# Side-chain requirements of a nanobody against a PLAT domain

The site examined on the target, a PLAT domain-containing protein from Euteleostomi, posed a problem of mixed chemistry. Its strands and loops carried many lysines, arginines and glutamates, with a few aromatic rings among them. Charged groups are costly to take out of water, so a binder covering such a surface must offer them partners or leave their tips exposed.

Target sequence: VLVPVKYEVIVVTGSQKGSGTDANVHITIFGVNGDSGKRRLKQKFRNLFERGSTDRFYLEILELGELKKVWIEHDSSGISPGWLVERVEITNSATGITTNFPCGKWLDKNKGDQLTWRELFPRS

Starting nanobody: QVQLVESGGGLVQPGGSLRLSCAASGFDFSDEEMNWVRQPPGKGLEWVSGIAFFHGRTTYADSVEGRFTIIRDNDKKMVYLQMTSLKTEDTAVYYCARYVIKGLDDDLDHEGQGTQVTVSS

Computed backbone of the complex, before any changes:
């Protein structure tokens, strides 16, 4: 029987000028037992994904087992949508296991490969 | 039912200190991130501080970092905000809030009446 678990999602935005985003941000988390579905990363009363910020979220997801990858994405909305993602860190709060997903790339339709999403894999 | 009861506010001079308290009931307190938010006069709510439920990691708004400390006591189901070096800009109604997962979105849920902090000379 799969049991809901709170997963702590930490998103670190780069510190370079212009790294933050005003866009709507979503994440999908994939594990050996399934995936989270697409989840909005939003909090009231707080400016999220600012230059140099570390933002923490909780998502309740049926137990995913060992994490395989994440999709991190934004919809290019807002005035300054480009986003430099340093990394994503996900902790299963029931087991305490933390999986780190380095990025270091822009999600910006006007930069580099022009993608507004990234497929990130665990650091071994 | 979920209840959050704030207390400990008052009138204090700039540079002074206060400790706010929040008594929580009606939910599994030890399994939820707790936060403080505040509403300055004539303005919207703004986030102040948060404390994680399983590692105890704390986060603070830039405007209060170094001056405020958030503390939780799971046995008593209490969260506190120790405020020092208070400024007139800290004047607000302070609410404790729990991080609530609503369907596929998250939210900060503040059900209490709040406690007034007034910093004035």

All structures and binding outcomes were computational predictions, and none was measured experimentally. Each variant was compared with its parent, the best design up to that point. Numbering is sequential along each chain and follows no antibody scheme. Residues belong to the binder unless identified as the target's.

## Variant 1

The edit was A to S at position 52. The starting design had no reliable placement on the target, so the contacts of A52 were unknown. After the edit, the binder showed a predicted loss in affinity relative to the parent. Its placement remained uncertain, and no contact could explain the cost of the added hydroxyl.

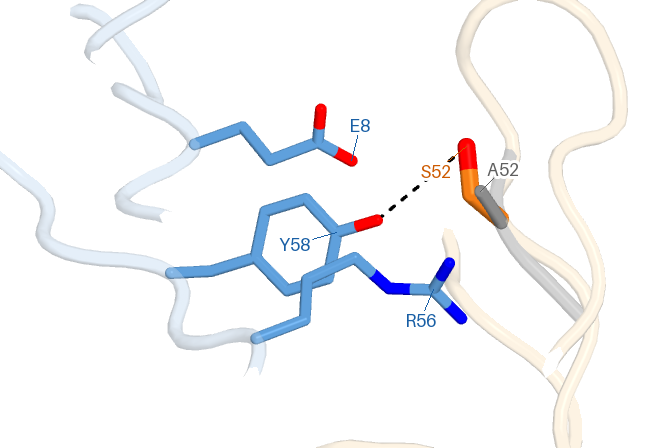
A to S at position 52, with the old side chain in gray, the new one in orange and target E8, R56 and Y58 in blue. Only one of the repeated predictions is pictured each time, with dashes for its possible hydrogen bonds; some don't hold up in repeat predictions, and the text doesn't count them.

## Variant 2

This variant combined F to Y at position 54 with L to D at position 108, neither of which had assignable contacts. The pair was predicted to leave the binder binding less tightly. The complex stayed poorly defined, and the effects of the new hydroxyl and the new charge could not be separated.

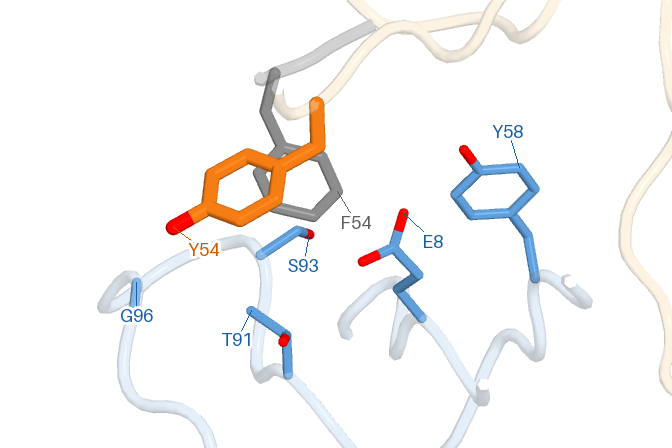
F to Y at position 54, with target E8, Y58, T91, S93 and G96.

## Variant 3

The edit was A to E at position 52, where the parent's contacts were still unknown. The modelled hold on the target became looser. Glutamate added both bulk and charge, but without a dependable pose neither could be singled out.

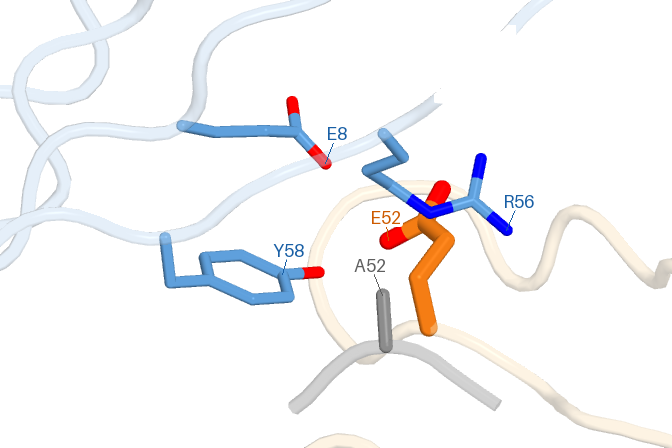
A to E at position 52, with target E8, R56 and Y58.

## Variant 4

E to F at position 33 exchanged an acid with no established partners for an aromatic ring. The binder showed a computed loss in affinity relative to the parent. Its position on the target was again unsettled, leaving the loss unexplained.

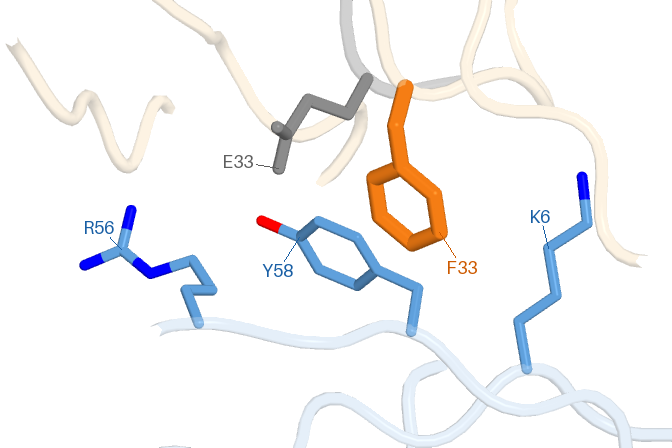
E to F at position 33, with target K6, R56 and Y58.

## Variant 5

The edits were F to Q at position 53 and D to Y at position 105, both without known contacts. Together they were expected to leave the binder binding less tightly. No trustworthy interface emerged to show why, and the starting design remained the parent.

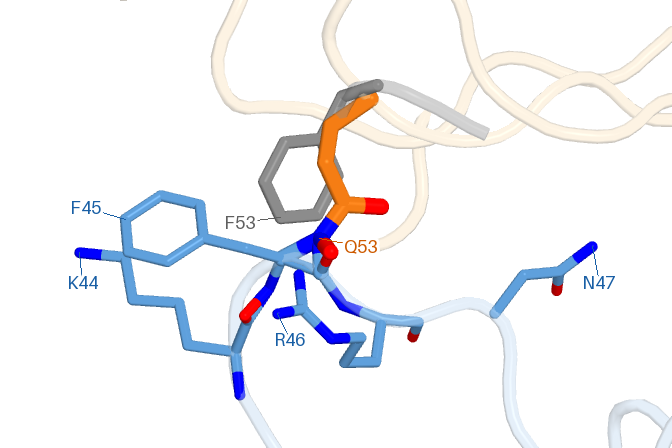
F to Q at position 53, with the old binder laid onto the new pose beside target K44, F45, R46 and N47.

## Variant 6

D to E at position 105 lengthened an acidic side chain, whose partners were unknown, by one methylene group. The predicted hold on the target became far tighter, and this variant became the parent.

The binder now adopted a well-defined pose, with E105 lying against target K42, Q43 and K44. Because the charge was unchanged, the benefit probably came from extra reach or different conformational preferences beside this lysine-rich stretch. The modelled contact was one of packing, with no salt bridge assigned.

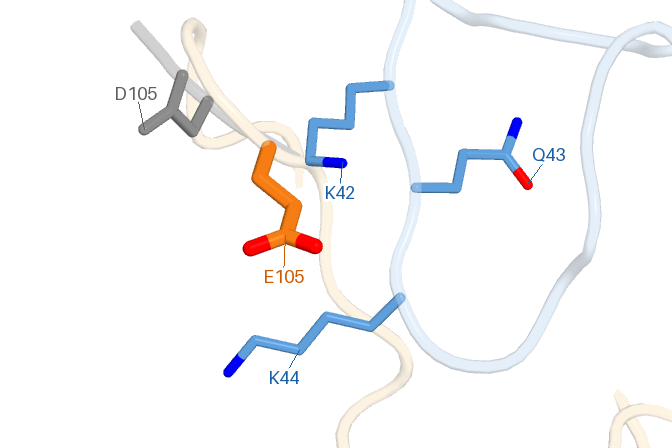
D to E at position 105, with the old binder laid onto the new pose beside target K42, Q43 and K44.

## Variant 7

The edits were E to L at position 33 and Y to N at position 99. E33 had formed a salt bridge with target R56 and had both hydrogen-bonded to and rested against target Y58. Y99 had hydrogen-bonded to target Q43 and lain against target Q43 and Y58. After the edits, the binder showed a large predicted loss in affinity.

L33 kept the packing with target Y58 but neither polar interaction, while N99 only grazed the former partners of Y99. I101 lost contact with target K6 and Y58, E105 lost target Q43, and K102 approached the like charge of target K44. New contacts from L104 to target R39 and from D106 to target Q43 did not compensate. The missing salt bridge and aromatic ring were both plausible causes.

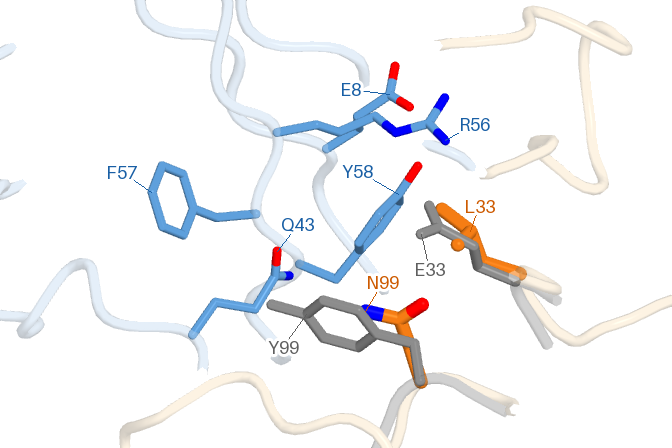
E to L at position 33 and Y to N at position 99, with target E8, Q43, R56, F57 and Y58.

## Variant 8

This variant paired H to I at position 55 with I to L at position 101. H55 had made no persistent contact, whereas I101 had sat against target K6, Y58 and E60. The pair was predicted to leave the binder binding much less tightly.

I55 also found no lasting partner, and L101 retained target Y58 and E60 but lost target K6. The branching of isoleucine may have fitted this surface better, although an effect of I55 on its own loop could not be excluded.

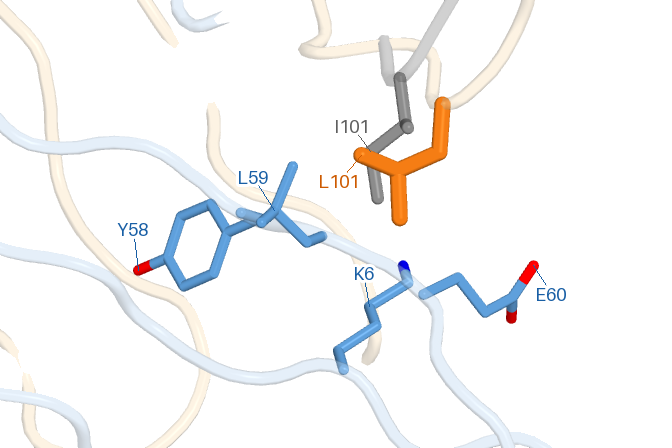
I to L at position 101, with target K6, Y58, L59 and E60.

## Variant 9

The edits were F to L at position 54 and L to G at position 104. F54 had rested on target E8, T91 and S93, and L104 had only brushed target R40 and K42. The computed hold on the target became tighter, and both edits were carried forward.

The new residues had the same partners as the old, so the contacts did not explain the gain. Leucine may have suited the polar patch better than a ring, or glycine may have relaxed its loop while removing a little-used hydrophobic group.

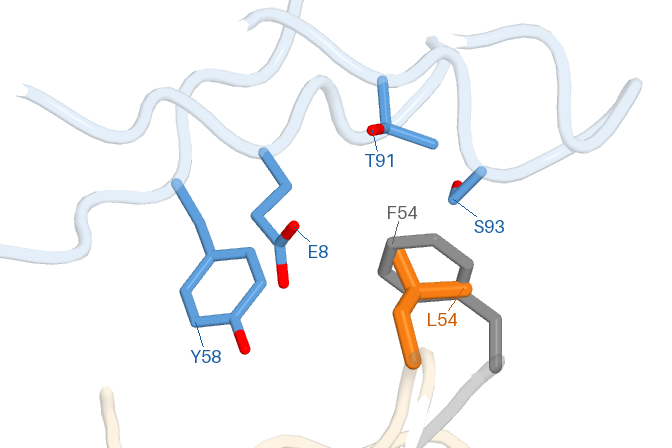
F to L at position 54, with target E8, Y58, T91 and S93.

## Variant 10

The edits were A to R at position 52 and T to Q at position 59. A52 had lain against target R56, and T59 had made glancing contact with target T54 and R56. The binder showed a large loss in modelled affinity relative to the parent.

It could no longer be placed reliably. A long, positive side chain beside target R56 probably brought crowding and repulsion, though Q59 may have contributed.

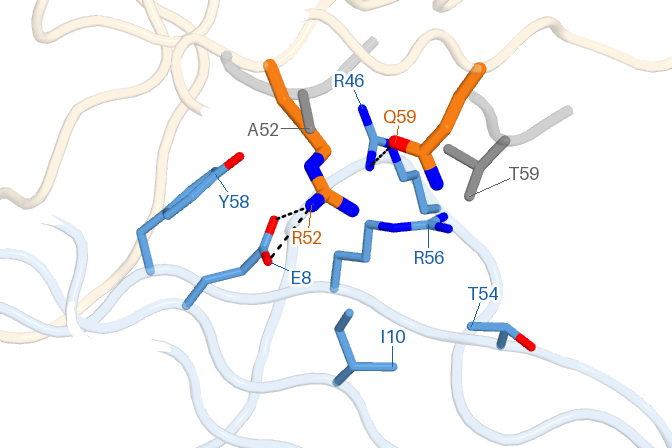
A to R at position 52 and T to Q at position 59, with target E8, I10, R46, T54, R56 and Y58.

## Variant 11

This variant combined A to W at position 52 with D to Q at position 106. A52 had contacted target R56, and D106 had shared main-chain hydrogen bonds with target K42 and K44. The edits were expected to leave the binder binding far less tightly.

The pose became uncertain. Tryptophan may have been too bulky, which would fit the losses in every variant that enlarged A52, but its effect was not isolated from that of Q106.

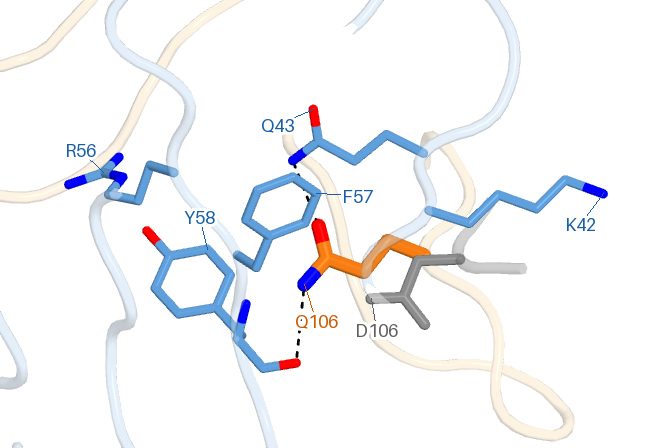
D to Q at position 106, with target K42, Q43, R56, F57 and Y58.

## Variant 12

The edits were L to K at position 54 and L to F at position 108. L54 had touched target E8, T91 and S93, and L108 had leaned on target F45. The predicted hold on the target became tighter, and this variant became the parent.

K54 hydrogen-bonded to the backbone of target S93 and lay against target S93 and G96. Nearby, H55 gained packing and a hydrogen bond with the backbone of target G96, and R57 formed a salt bridge with target E8. F108 spanned target Q43, F45 and R46. Lysine may have drawn its loop into better polar pairing while the ring covered more surface, but neither edit was tested alone.

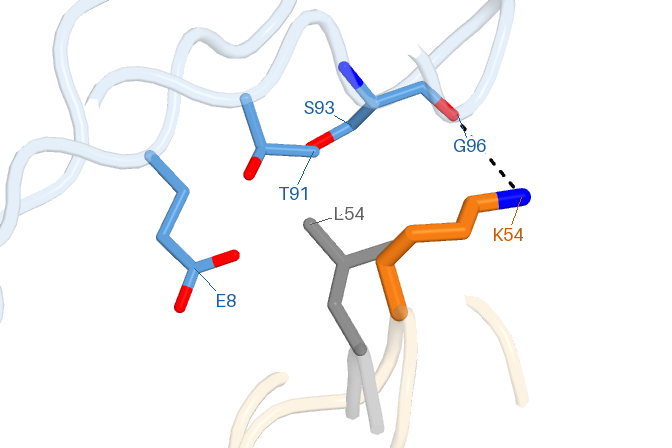
L to K at position 54, with target E8, T91, S93 and G96.

## Variant 13

The edit was I to Q at position 101, where isoleucine had nestled against target K6, Y58 and E60. After it, the binder showed a large computed loss in affinity.

No dependable pose remained. This single edit suggested that the position needed a hydrophobic side chain despite its charged neighbours, probably to meet the tyrosine ring and the carbon stems of the lysine and glutamate. Variant 8 had hinted that shape mattered too.

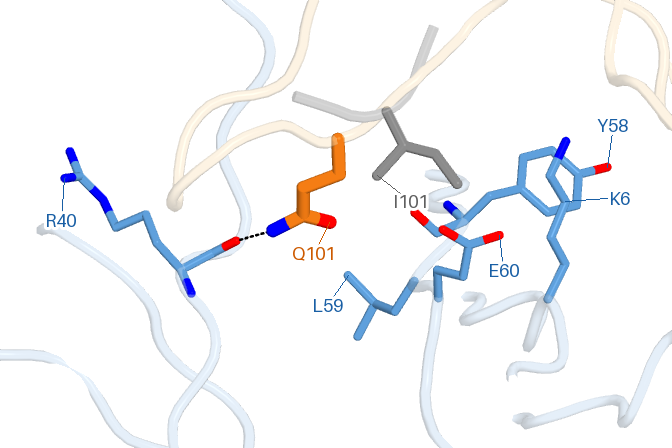
I to Q at position 101, with target K6, R40, Y58, L59 and E60.

## Variant 14

The edits were I to Q at position 51 and D to N at position 106. I51 had only skimmed target R56, while the backbone of D106 had paired with that of target K42 and K44. The edits were predicted to leave the binder binding much less tightly.

The complex lost its defined arrangement. The isoleucine at this position usually faces a nanobody's core, so glutamine may have disturbed the fold. Alternatively, removing a negative charge near two target lysines may have been costly.

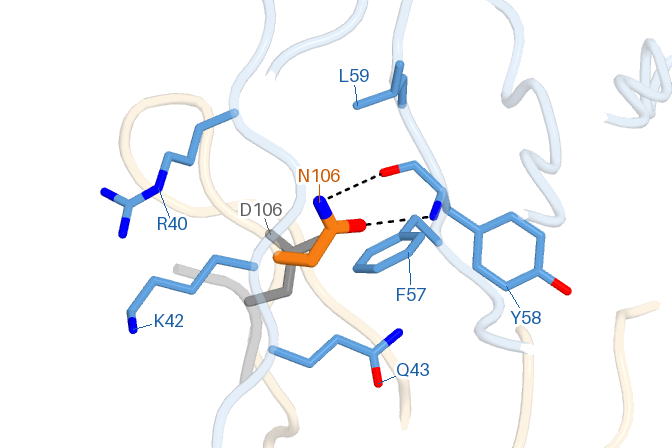
D to N at position 106, with target R40, K42, Q43, F57, Y58 and L59.

## Variant 15

This variant paired I to Y at position 51 with H to M at position 110. The old residues had made marginal contact with target R56 and F45, respectively. The modelled hold on the target became far looser.

The binder had no settled placement, which the loss of such light contacts did not explain. An indirect effect on the support of the binding loops was plausible.

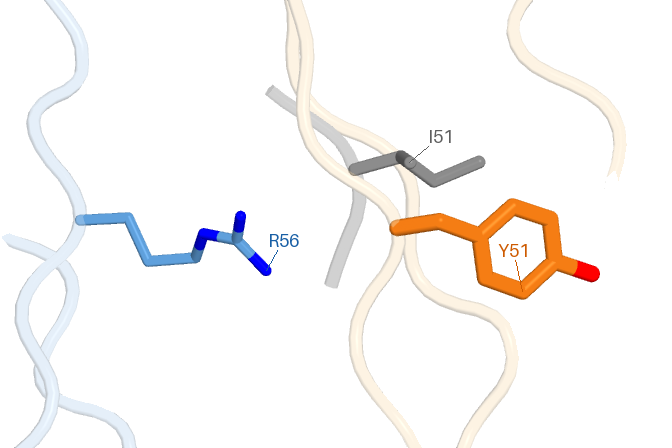
I to Y at position 51, with target R56.

## Variant 16

The edits were Y to K at position 99 and D to E at position 106. Y99 had lain against target Q43, F57 and Y58, hydrogen-bonding to the first and to the backbone of the last. D106 had made its main-chain bonds with target K42 and K44. The binder showed a large predicted loss in affinity relative to the parent.

Its pose was no longer reliable. Lysine probably could not replace the ring's packing, and the longer acid may have strained the backbone pairing.

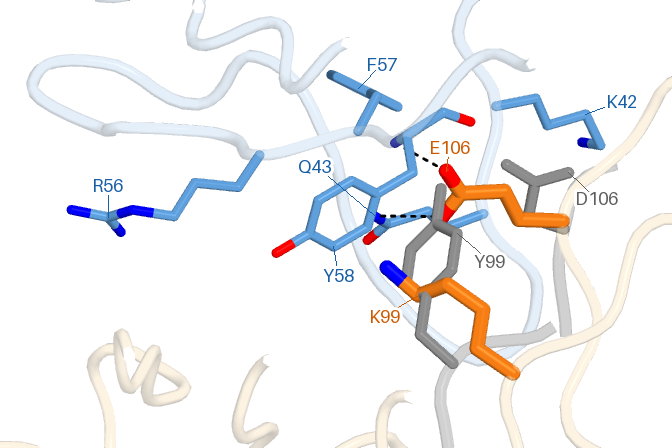
Y to K at position 99 and D to E at position 106, with target K42, Q43, R56, F57 and Y58.

## The best design and what the target favored

Variant 12 ranked best, with a confidently modelled interface and far tighter predicted binding than the start. Its net edits were F to K at position 54, L to G at position 104, D to E at position 105 and L to F at position 108.

Final sequence: QVQLVESGGGLVQPGGSLRLSCAASGFDFSDEEMNWVRQPPGKGLEWVSGIAFKHGRTTYADSVEGRFTIIRDNDKKMVYLQMTSLKTEDTAVYYCARYVIKGGEDDFDHEGQGTQVTVSS

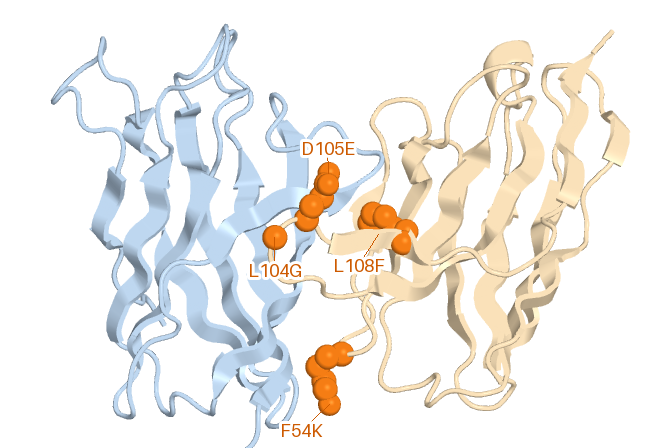
The whole final complex, with the target in pale blue, the binder in pale orange and side chains that differ from the start as orange spheres.

The predictions favored an acidic loop along target K42 to K44. Glutamate at position 105 gave the only gain traced to a single edit, while D106 paired with the target backbone and D107 formed a salt bridge with target K44. Around target Y58, they favored a hydrogen-bonding aromatic at position 99, isoleucine at 101, and an acid at 33 that also paired with target R56. Position 52, against that arginine, did best as a small alanine.

At the edges, the favored design set F108 against target F45 and R46, and polar K54 and H55 against the backbone of target S93 and G96. It also placed L45 and W47 on target F45, and paired E32 with target K6 and R57 with target E8 and E89, although those binder positions were never varied.

The predictions disfavored enlarging A52, replacing E33 with a hydrophobic residue and making I101 polar. On the weaker evidence of paired edits, they also argued against replacing I51, Y99 or D106, the last even with close chemical relatives.